# Reading the interface between a minibinder and a PASTA domain

The surface this binder covers combines short helices, strand residues and a loop, and offers tryptophan rings, aliphatic side chains and exposed backbone. It belongs to a PASTA domain-containing protein from Kutzneria sp.

Target sequence: MPDLVGKTVWDADNAVPFGTRLLLVDGTGAHRKVVWPGSWQVCKQDPAAGTPLTSATAVTLTVVKLEEKC

Starting binder, 94 residues: QSLMDVLEEAFSEFVLEEQGRVSRAEAAASFQFAFRQYRGEIRSIEDAREFFRDVAEEYAENYLGIKDEDGIEEALDAADDVFDRHYDRLRRAA

All complexes here are computer models, so every binding outcome is a prediction rather than a measurement. Each variant is built on the running best and compared with it. Residues belong to the binder unless marked as the target's.

## 1. Ser30 and Tyr63

The starting design has no reliable placement on the target, so its contacts are unknown. What happens when Ser30 goes to Gln in helix 2 and Tyr63 to Glu in helix 3?

The modelled interaction gets much stronger, and both edits are kept. Gln30 lies against target Trp10, Trp36 and Pro37 and hydrogen-bonds to target Trp36 and the Gly38 backbone. Glu63 also touches and hydrogen-bonds to target Trp36. Together they may anchor both helices around that tryptophan.

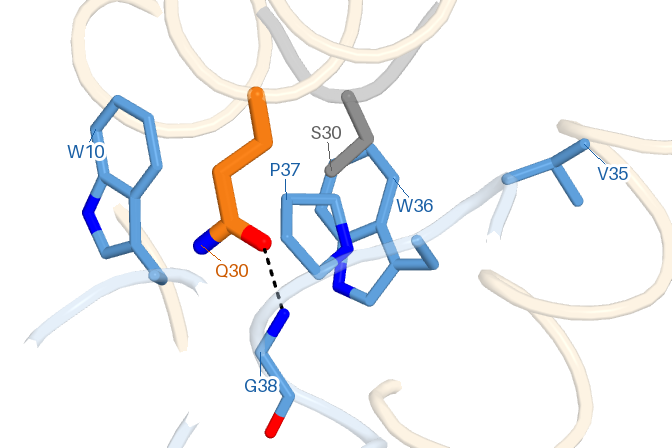
Ser30 to Gln near target Trp10, Trp36, Pro37 and Gly38, with the old side chain gray, the new one orange and target residues blue. The close-ups each come from a single predicted structure, whose polar contacts are dashed; only those that persist from model to model count as bonds in the text.

## 2. Glu26 and Ala34

In helix 2, Glu26 grazes target Trp10 and Ala34 rests on target Val35. How do Glu26 to Leu and Ala34 to Leu fare together?

They greatly weaken the modelled interaction, and the binder no longer settles convincingly. Crowding at 34 or lost charge at 26 could be responsible.

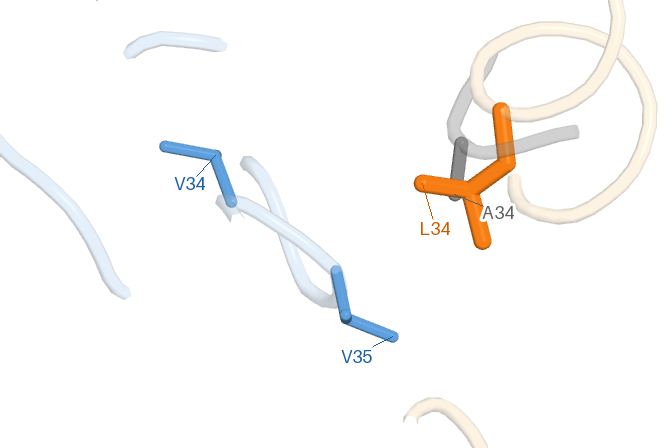
Ala34 to Leu beside target Val34 and Val35.

## 3. Glu63

Glu63 contacts and hydrogen-bonds to target Trp36. What does Glu63 to Asp do?

The modelled interaction becomes much weaker. Asp63 loses the hydrogen bond and scarcely reaches the ring, while Phe33 leaves target Trp10. The charge is unchanged, so the shorter side chain is the likely problem.

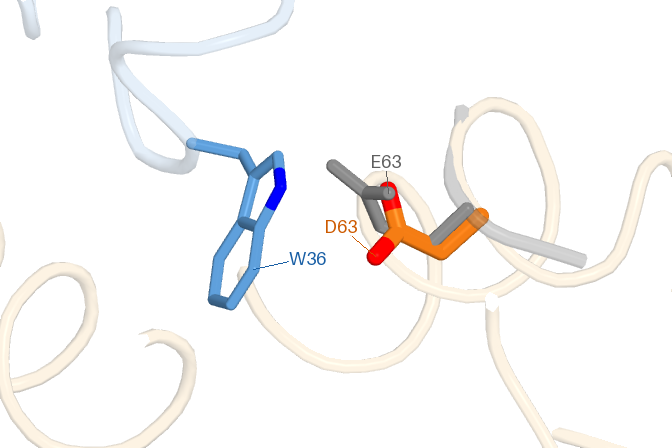
Glu63 to Asp beside target Trp36.

## 4. Glu26

Glu26 only brushes target Trp10. What follows from Glu26 to Gln?

The modelled interaction weakens. Gln26 makes similarly faint contact, and Phe33 loses target Trp10. The negative charge may matter, though the contacts do not show why.

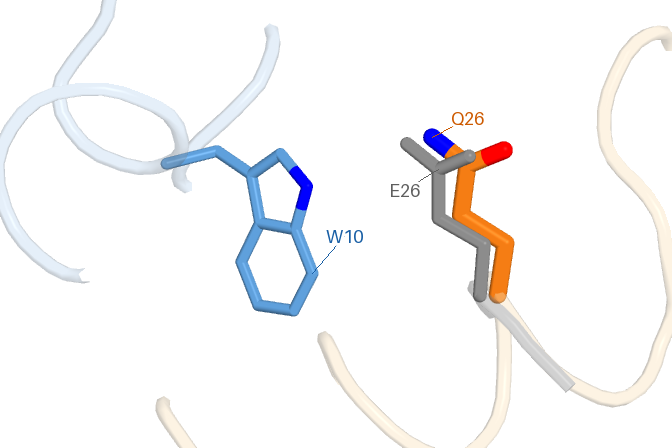
Glu26 to Gln near target Trp10.

## 5. Ser12 and Phe33

Ser12 in helix 1 has no lasting target contact, while Phe33 in helix 2 nestles among target Val9, Trp10, Asp13, Leu22, Leu24 and Pro37. What comes of Ser12 to Leu with Phe33 to Trp?

A weaker modelled interaction results. Leu12 stays off the interface. Trp33 hydrogen-bonds to target Asp13 and reaches target Val34, but both it and Gln37 lose target Leu22. The larger ring may fit less well, although neither edit is tested alone.

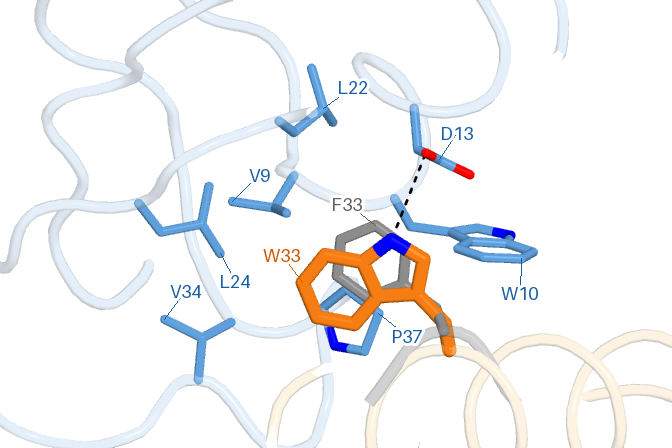
Phe33 to Trp among target Val9, Trp10, Asp13, Leu22, Leu24, Val34 and Pro37.

## 6. Val55 and Asn62

On helix 3, Val55 touches target Trp36 and Asn62 touches target Ser39. How does the binder respond to Val55 to Leu and Asn62 to Gln?

Its modelled interaction gets far weaker. Leu55 adds target Val35 and Gln62 adds target Leu66, but Glu58 rearranges its hydrogen bonds and stops packing against target Trp36. The longer side chains may shift the helix.

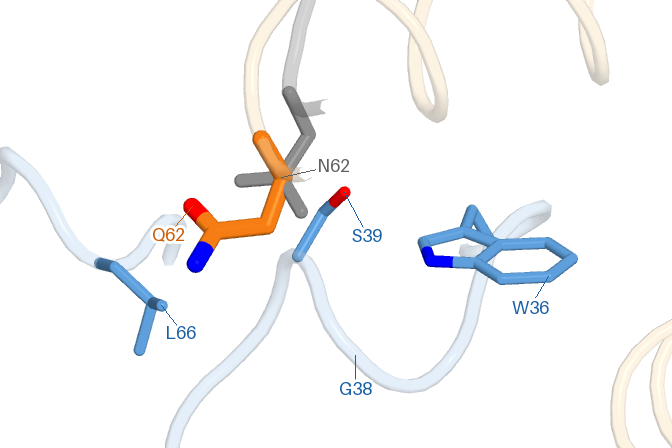
Asn62 to Gln near target Trp36, Ser39 and Leu66.

## 7. Gln37

Gln37 in helix 2 hydrogen-bonds to the backbone of target Leu22. What is the effect of Gln37 to Lys?

The modelled interaction is about the same, and Gln37 stays. Lys37 preserves the bond and touches target Leu24, while Phe33 loses target Leu22. Another long hydrogen-bond donor apparently serves equally well.

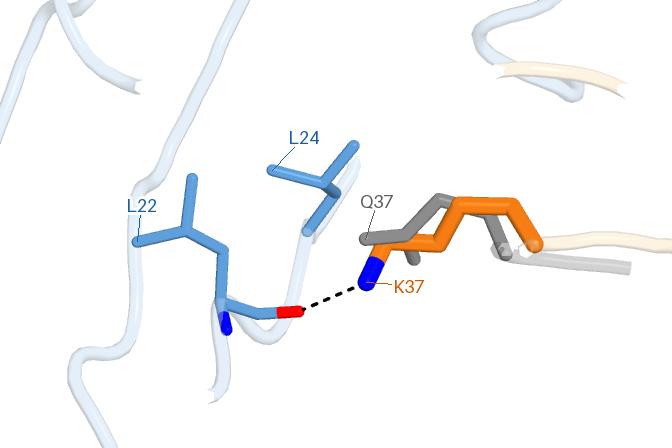
Gln37 to Lys beside target Leu22 and Leu24.

## 8. Glu26

Glu26 sits at the fringe of target Trp10. What does Glu26 to Leu do alone?

It makes the modelled interaction much weaker. Leu26 packs against target Trp10, but Phe33 loses that contact. This edit could by itself explain variant 2, and since Gln also weakens the prediction, the position seems to prefer an acid.

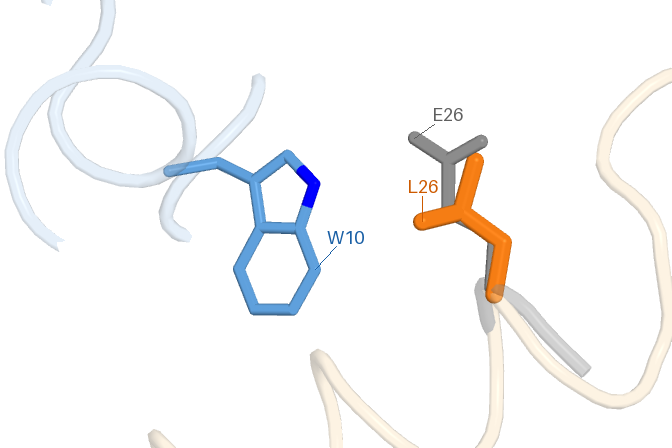
Glu26 to Leu beside target Trp10.

## 9. Phe11 and Tyr59

Phe11 in helix 1 and Tyr59 in helix 3 both lean on target Trp36. What happens with Phe11 to Leu and Tyr59 to Met?

The pair weakens the modelled interaction. Met59 still touches target Trp36, but Leu11 does not, and Gln30 loses its hydrogen bond to it. Glu58 also loses its bond to target Ser39. Removing both rings may loosen the tryptophan's enclosure.

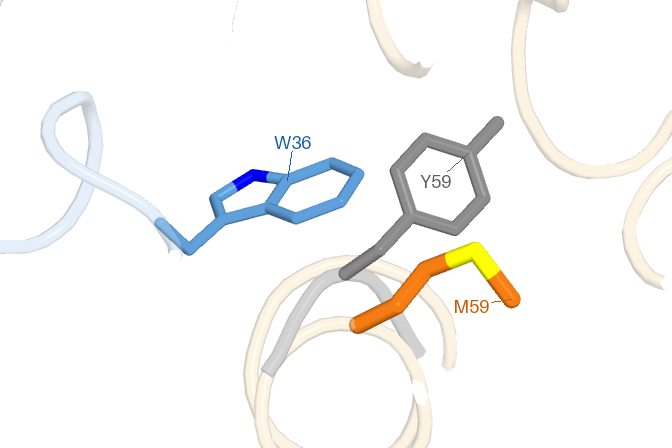
Tyr59 to Met beside target Trp36.

## 10. Glu58 and Asn62

Glu58 in helix 3 touches target Val35 and Trp36 and hydrogen-bonds to target Ser39, Trp40 and the Trp36 backbone. Asn62 rests on target Ser39. How do Glu58 to Gln and Asn62 to Thr fare?

The modelled interaction gets stronger, and both edits join the running best. Gln58 hydrogen-bonds to the backbone of target Lys33, Val35 and Trp36, keeps the bond to target Trp40 and touches target Lys65. Thr62 hydrogen-bonds to target Ser39, and Phe51 and Val55 meet target Val35. Unlike a carboxylate, an amide both donates and accepts hydrogen bonds, which probably suits this loop, though the edits share the credit.

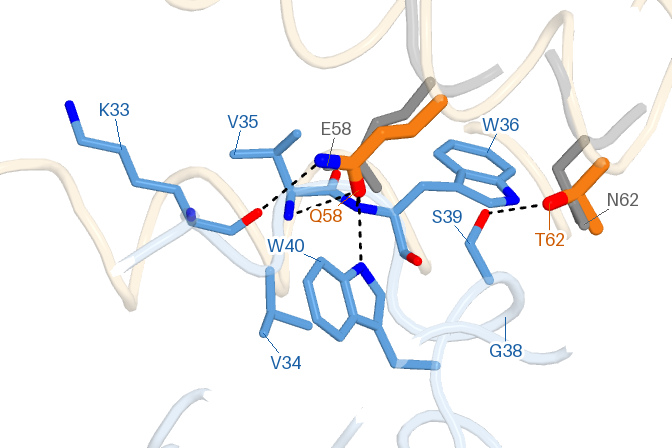
Glu58 to Gln and Asn62 to Thr along target Lys33, Val35, Trp36, Ser39 and Trp40.

## 11. Gln58 and Thr62

Gln58 bonds along the target loop's backbone, and Thr62 to target Ser39. What follows from Gln58 to Glu and Thr62 to Glu?

The modelled interaction weakens sharply. Glu58 loses the backbone bonds to target Lys33 and Val35. Glu62 reaches target Leu66 but drops the bond to target Ser39. Replacing both donors with acids likely unravels the network.

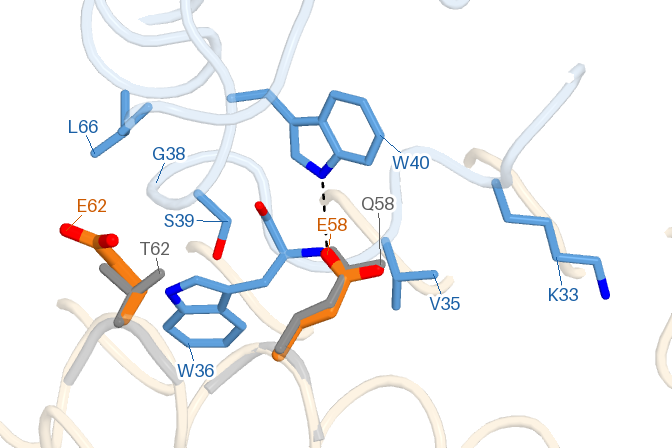
Gln58 to Glu and Thr62 to Glu near target Lys33, Val35, Trp36, Ser39 and Leu66.

## 12. Phe51 and Gln58

Phe51 in helix 3 touches target Val35, and Gln58 hydrogen-bonds to the same loop. What comes of Phe51 to Tyr with Gln58 to Met?

The modelled interaction is far weaker, with no dependable placement left. Methionine cannot reproduce the amide's hydrogen bonds, a plausible cause, but the tyrosine may contribute.

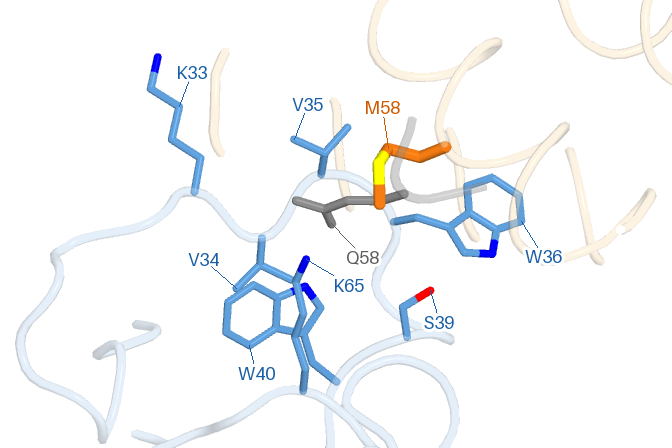
Gln58 to Met near target Lys33, Val35, Trp36, Ser39 and Trp40.

## 13. Gln37

Gln37 bonds to the backbone of target Leu22. What does Gln37 to Arg do?

It leaves the modelled interaction essentially level and is not kept. Like lysine, Arg37 retains the bond and touches target Leu24 as Phe33 loses target Leu22. Positive charge seems to add little here.

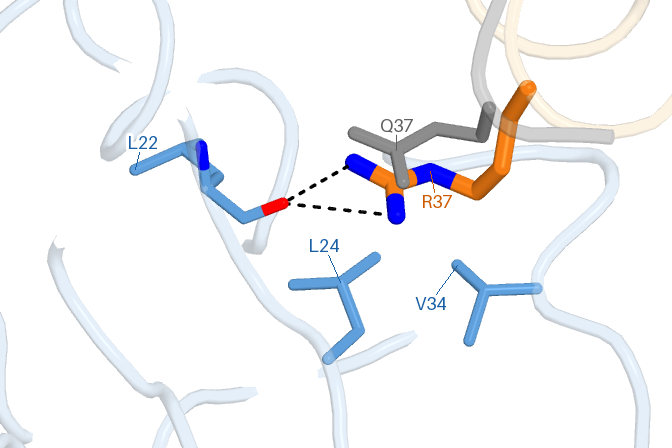
Gln37 to Arg near target Leu22, Leu24 and Val34.

## 14. Ala34

Ala34 presses its methyl group against target Val35. What is the effect of Ala34 to Gly?

The modelled interaction strengthens, so Gly34 is carried forward. It hardly touches target Val35, and no new contact explains the gain. Removing the methyl may let helix 2 sit more comfortably against the loop.

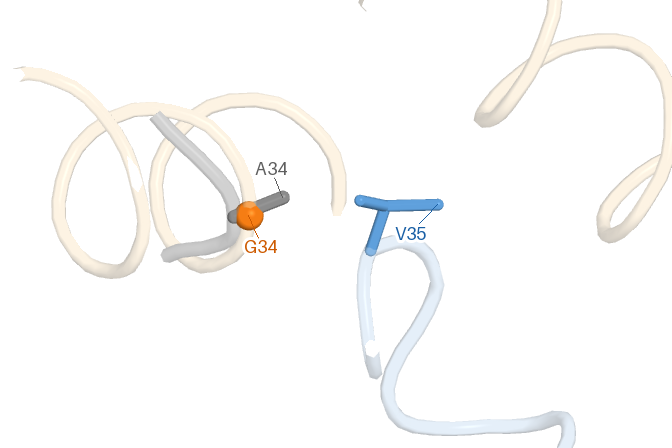
Ala34 to Gly beside target Val35.

## 15. Ala29

Ala29 in helix 2 lies against target Trp10. How does Ala29 to Gly fare?

The modelled interaction changes little, and Ala29 remains. Gly29 only skims the ring, suggesting that this methyl contributes little.

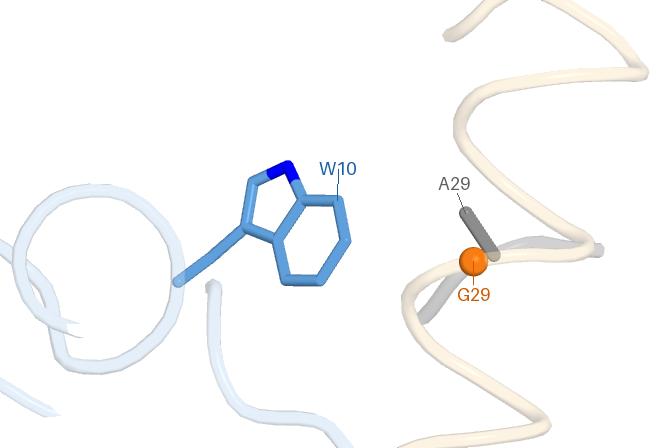
Ala29 to Gly beside target Trp10.

## 16. Phe11 and Gln30

Phe11 touches target Trp36. Gln30 contacts target Trp10, Trp36 and Pro37 and hydrogen-bonds to target Trp36 and Gly38. What happens with Phe11 to Leu and Gln30 to Arg?

The modelled interaction holds roughly steady, and neither edit is kept. Leu11 touches target Trp36 this time. Arg30 keeps the packing but loses the hydrogen bonds, perhaps offset by a new salt bridge from Lys67 to target Glu67. A ring at 11 appears dispensable in this setting.

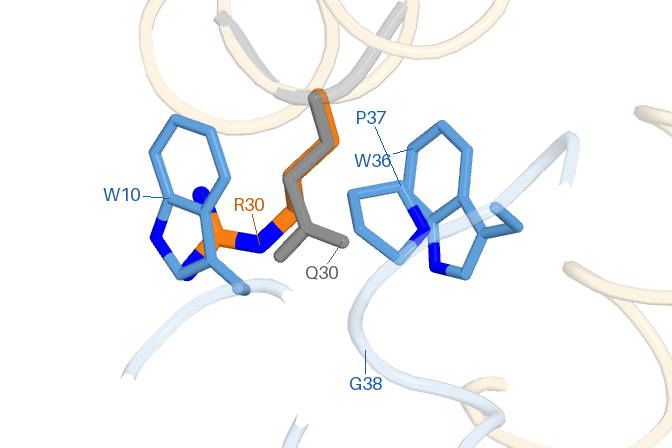
Gln30 to Arg near target Trp10, Trp36, Pro37 and Gly38.

## 17. Ala29 and Thr62

Ala29 touches target Trp10, and Thr62 hydrogen-bonds to target Ser39. What follows from Ala29 to Gln and Thr62 to Ile?

The modelled interaction gets weaker. Gln29 still meets target Trp10, while Ile62 touches target Ser39 and Leu66 without a hydrogen bond. The missing hydroxyl is a likely cause, though bulk at 29 could also matter.

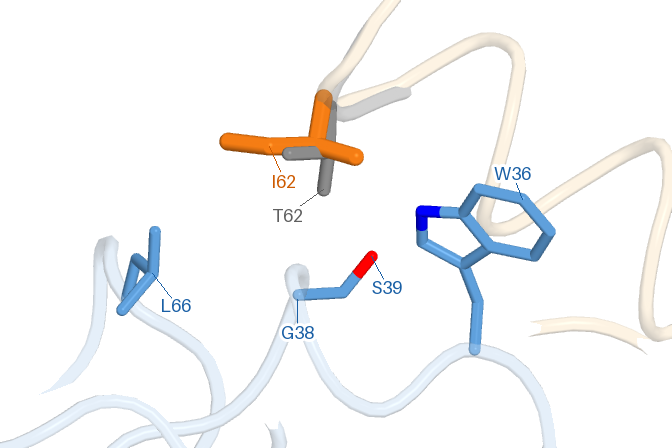
Thr62 to Ile near target Trp36, Ser39 and Leu66.

## 18. Gln37 and Phe51

Gln37 bonds to the backbone of target Leu22 and now also touches target Leu24, while Phe51 rests on target Val35. How do Gln37 to Met and Phe51 to Trp fare?

Together they weaken the modelled interaction. Met37 keeps target Leu24 but loses the hydrogen bond, and Trp51 makes only marginal contact with target Val35. Either loss could account for the result.

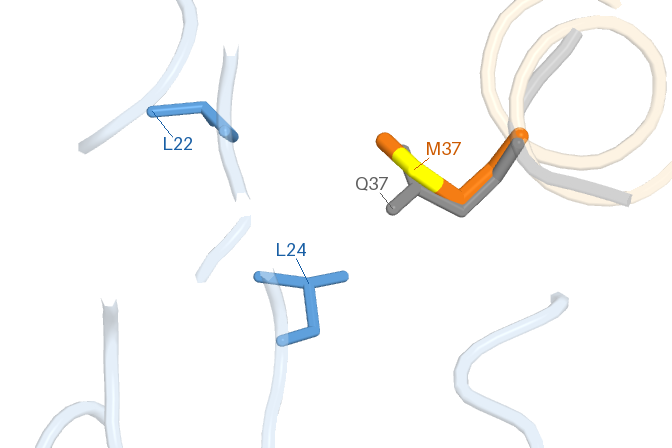
Gln37 to Met beside target Leu22 and Leu24.

## What this target wants from a binder

The overall best is variant 14, which carries Ser30 to Gln, Ala34 to Gly, Glu58 to Gln, Asn62 to Thr and Tyr63 to Glu. Its interface is confidently modelled, and its predicted interaction is much stronger than the start's.

Final binder: QSLMDVLEEAFSEFVLEEQGRVSRAEAAAQFQFGFRQYRGEIRSIEDAREFFRDVAEQYAETELGIKDEDGIEEALDAADDVFDRHYDRLRRAA

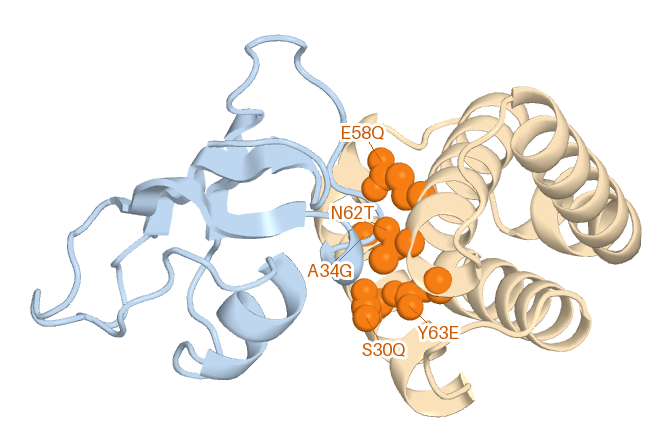
The whole final complex, with the target pale blue, the binder pale orange and side chains that differ from the start as orange spheres.

The predictions favor enclosing target Trp36 with Phe11, Gln30, Val55, Tyr59 and an acid at 63 long enough to hydrogen-bond to it. On helix 3, they favor an amide at 58 for the target loop's backbone, paired with a small hydroxyl side chain at 62 for target Ser39.

On helix 2, they favor Glu at 26, Phe at 33 for the patch around target Val9, Leu22 and Leu24, Gly at 34, and a long donor at 37 for the target Leu22 backbone. Tyr38 and Phe51 cover target Val35, while Glu41 and Glu61 form salt bridges with target Lys33 and Lys65, though none of these is edited alone.

The clearest things to avoid are shortening Glu63 and neutralizing Glu26. Paired edits also caution against enlarging 33, 51 or 55 and against giving up the donors at 37, 58 and 62. In these models, extra hydrophobic contact does not by itself make a better design.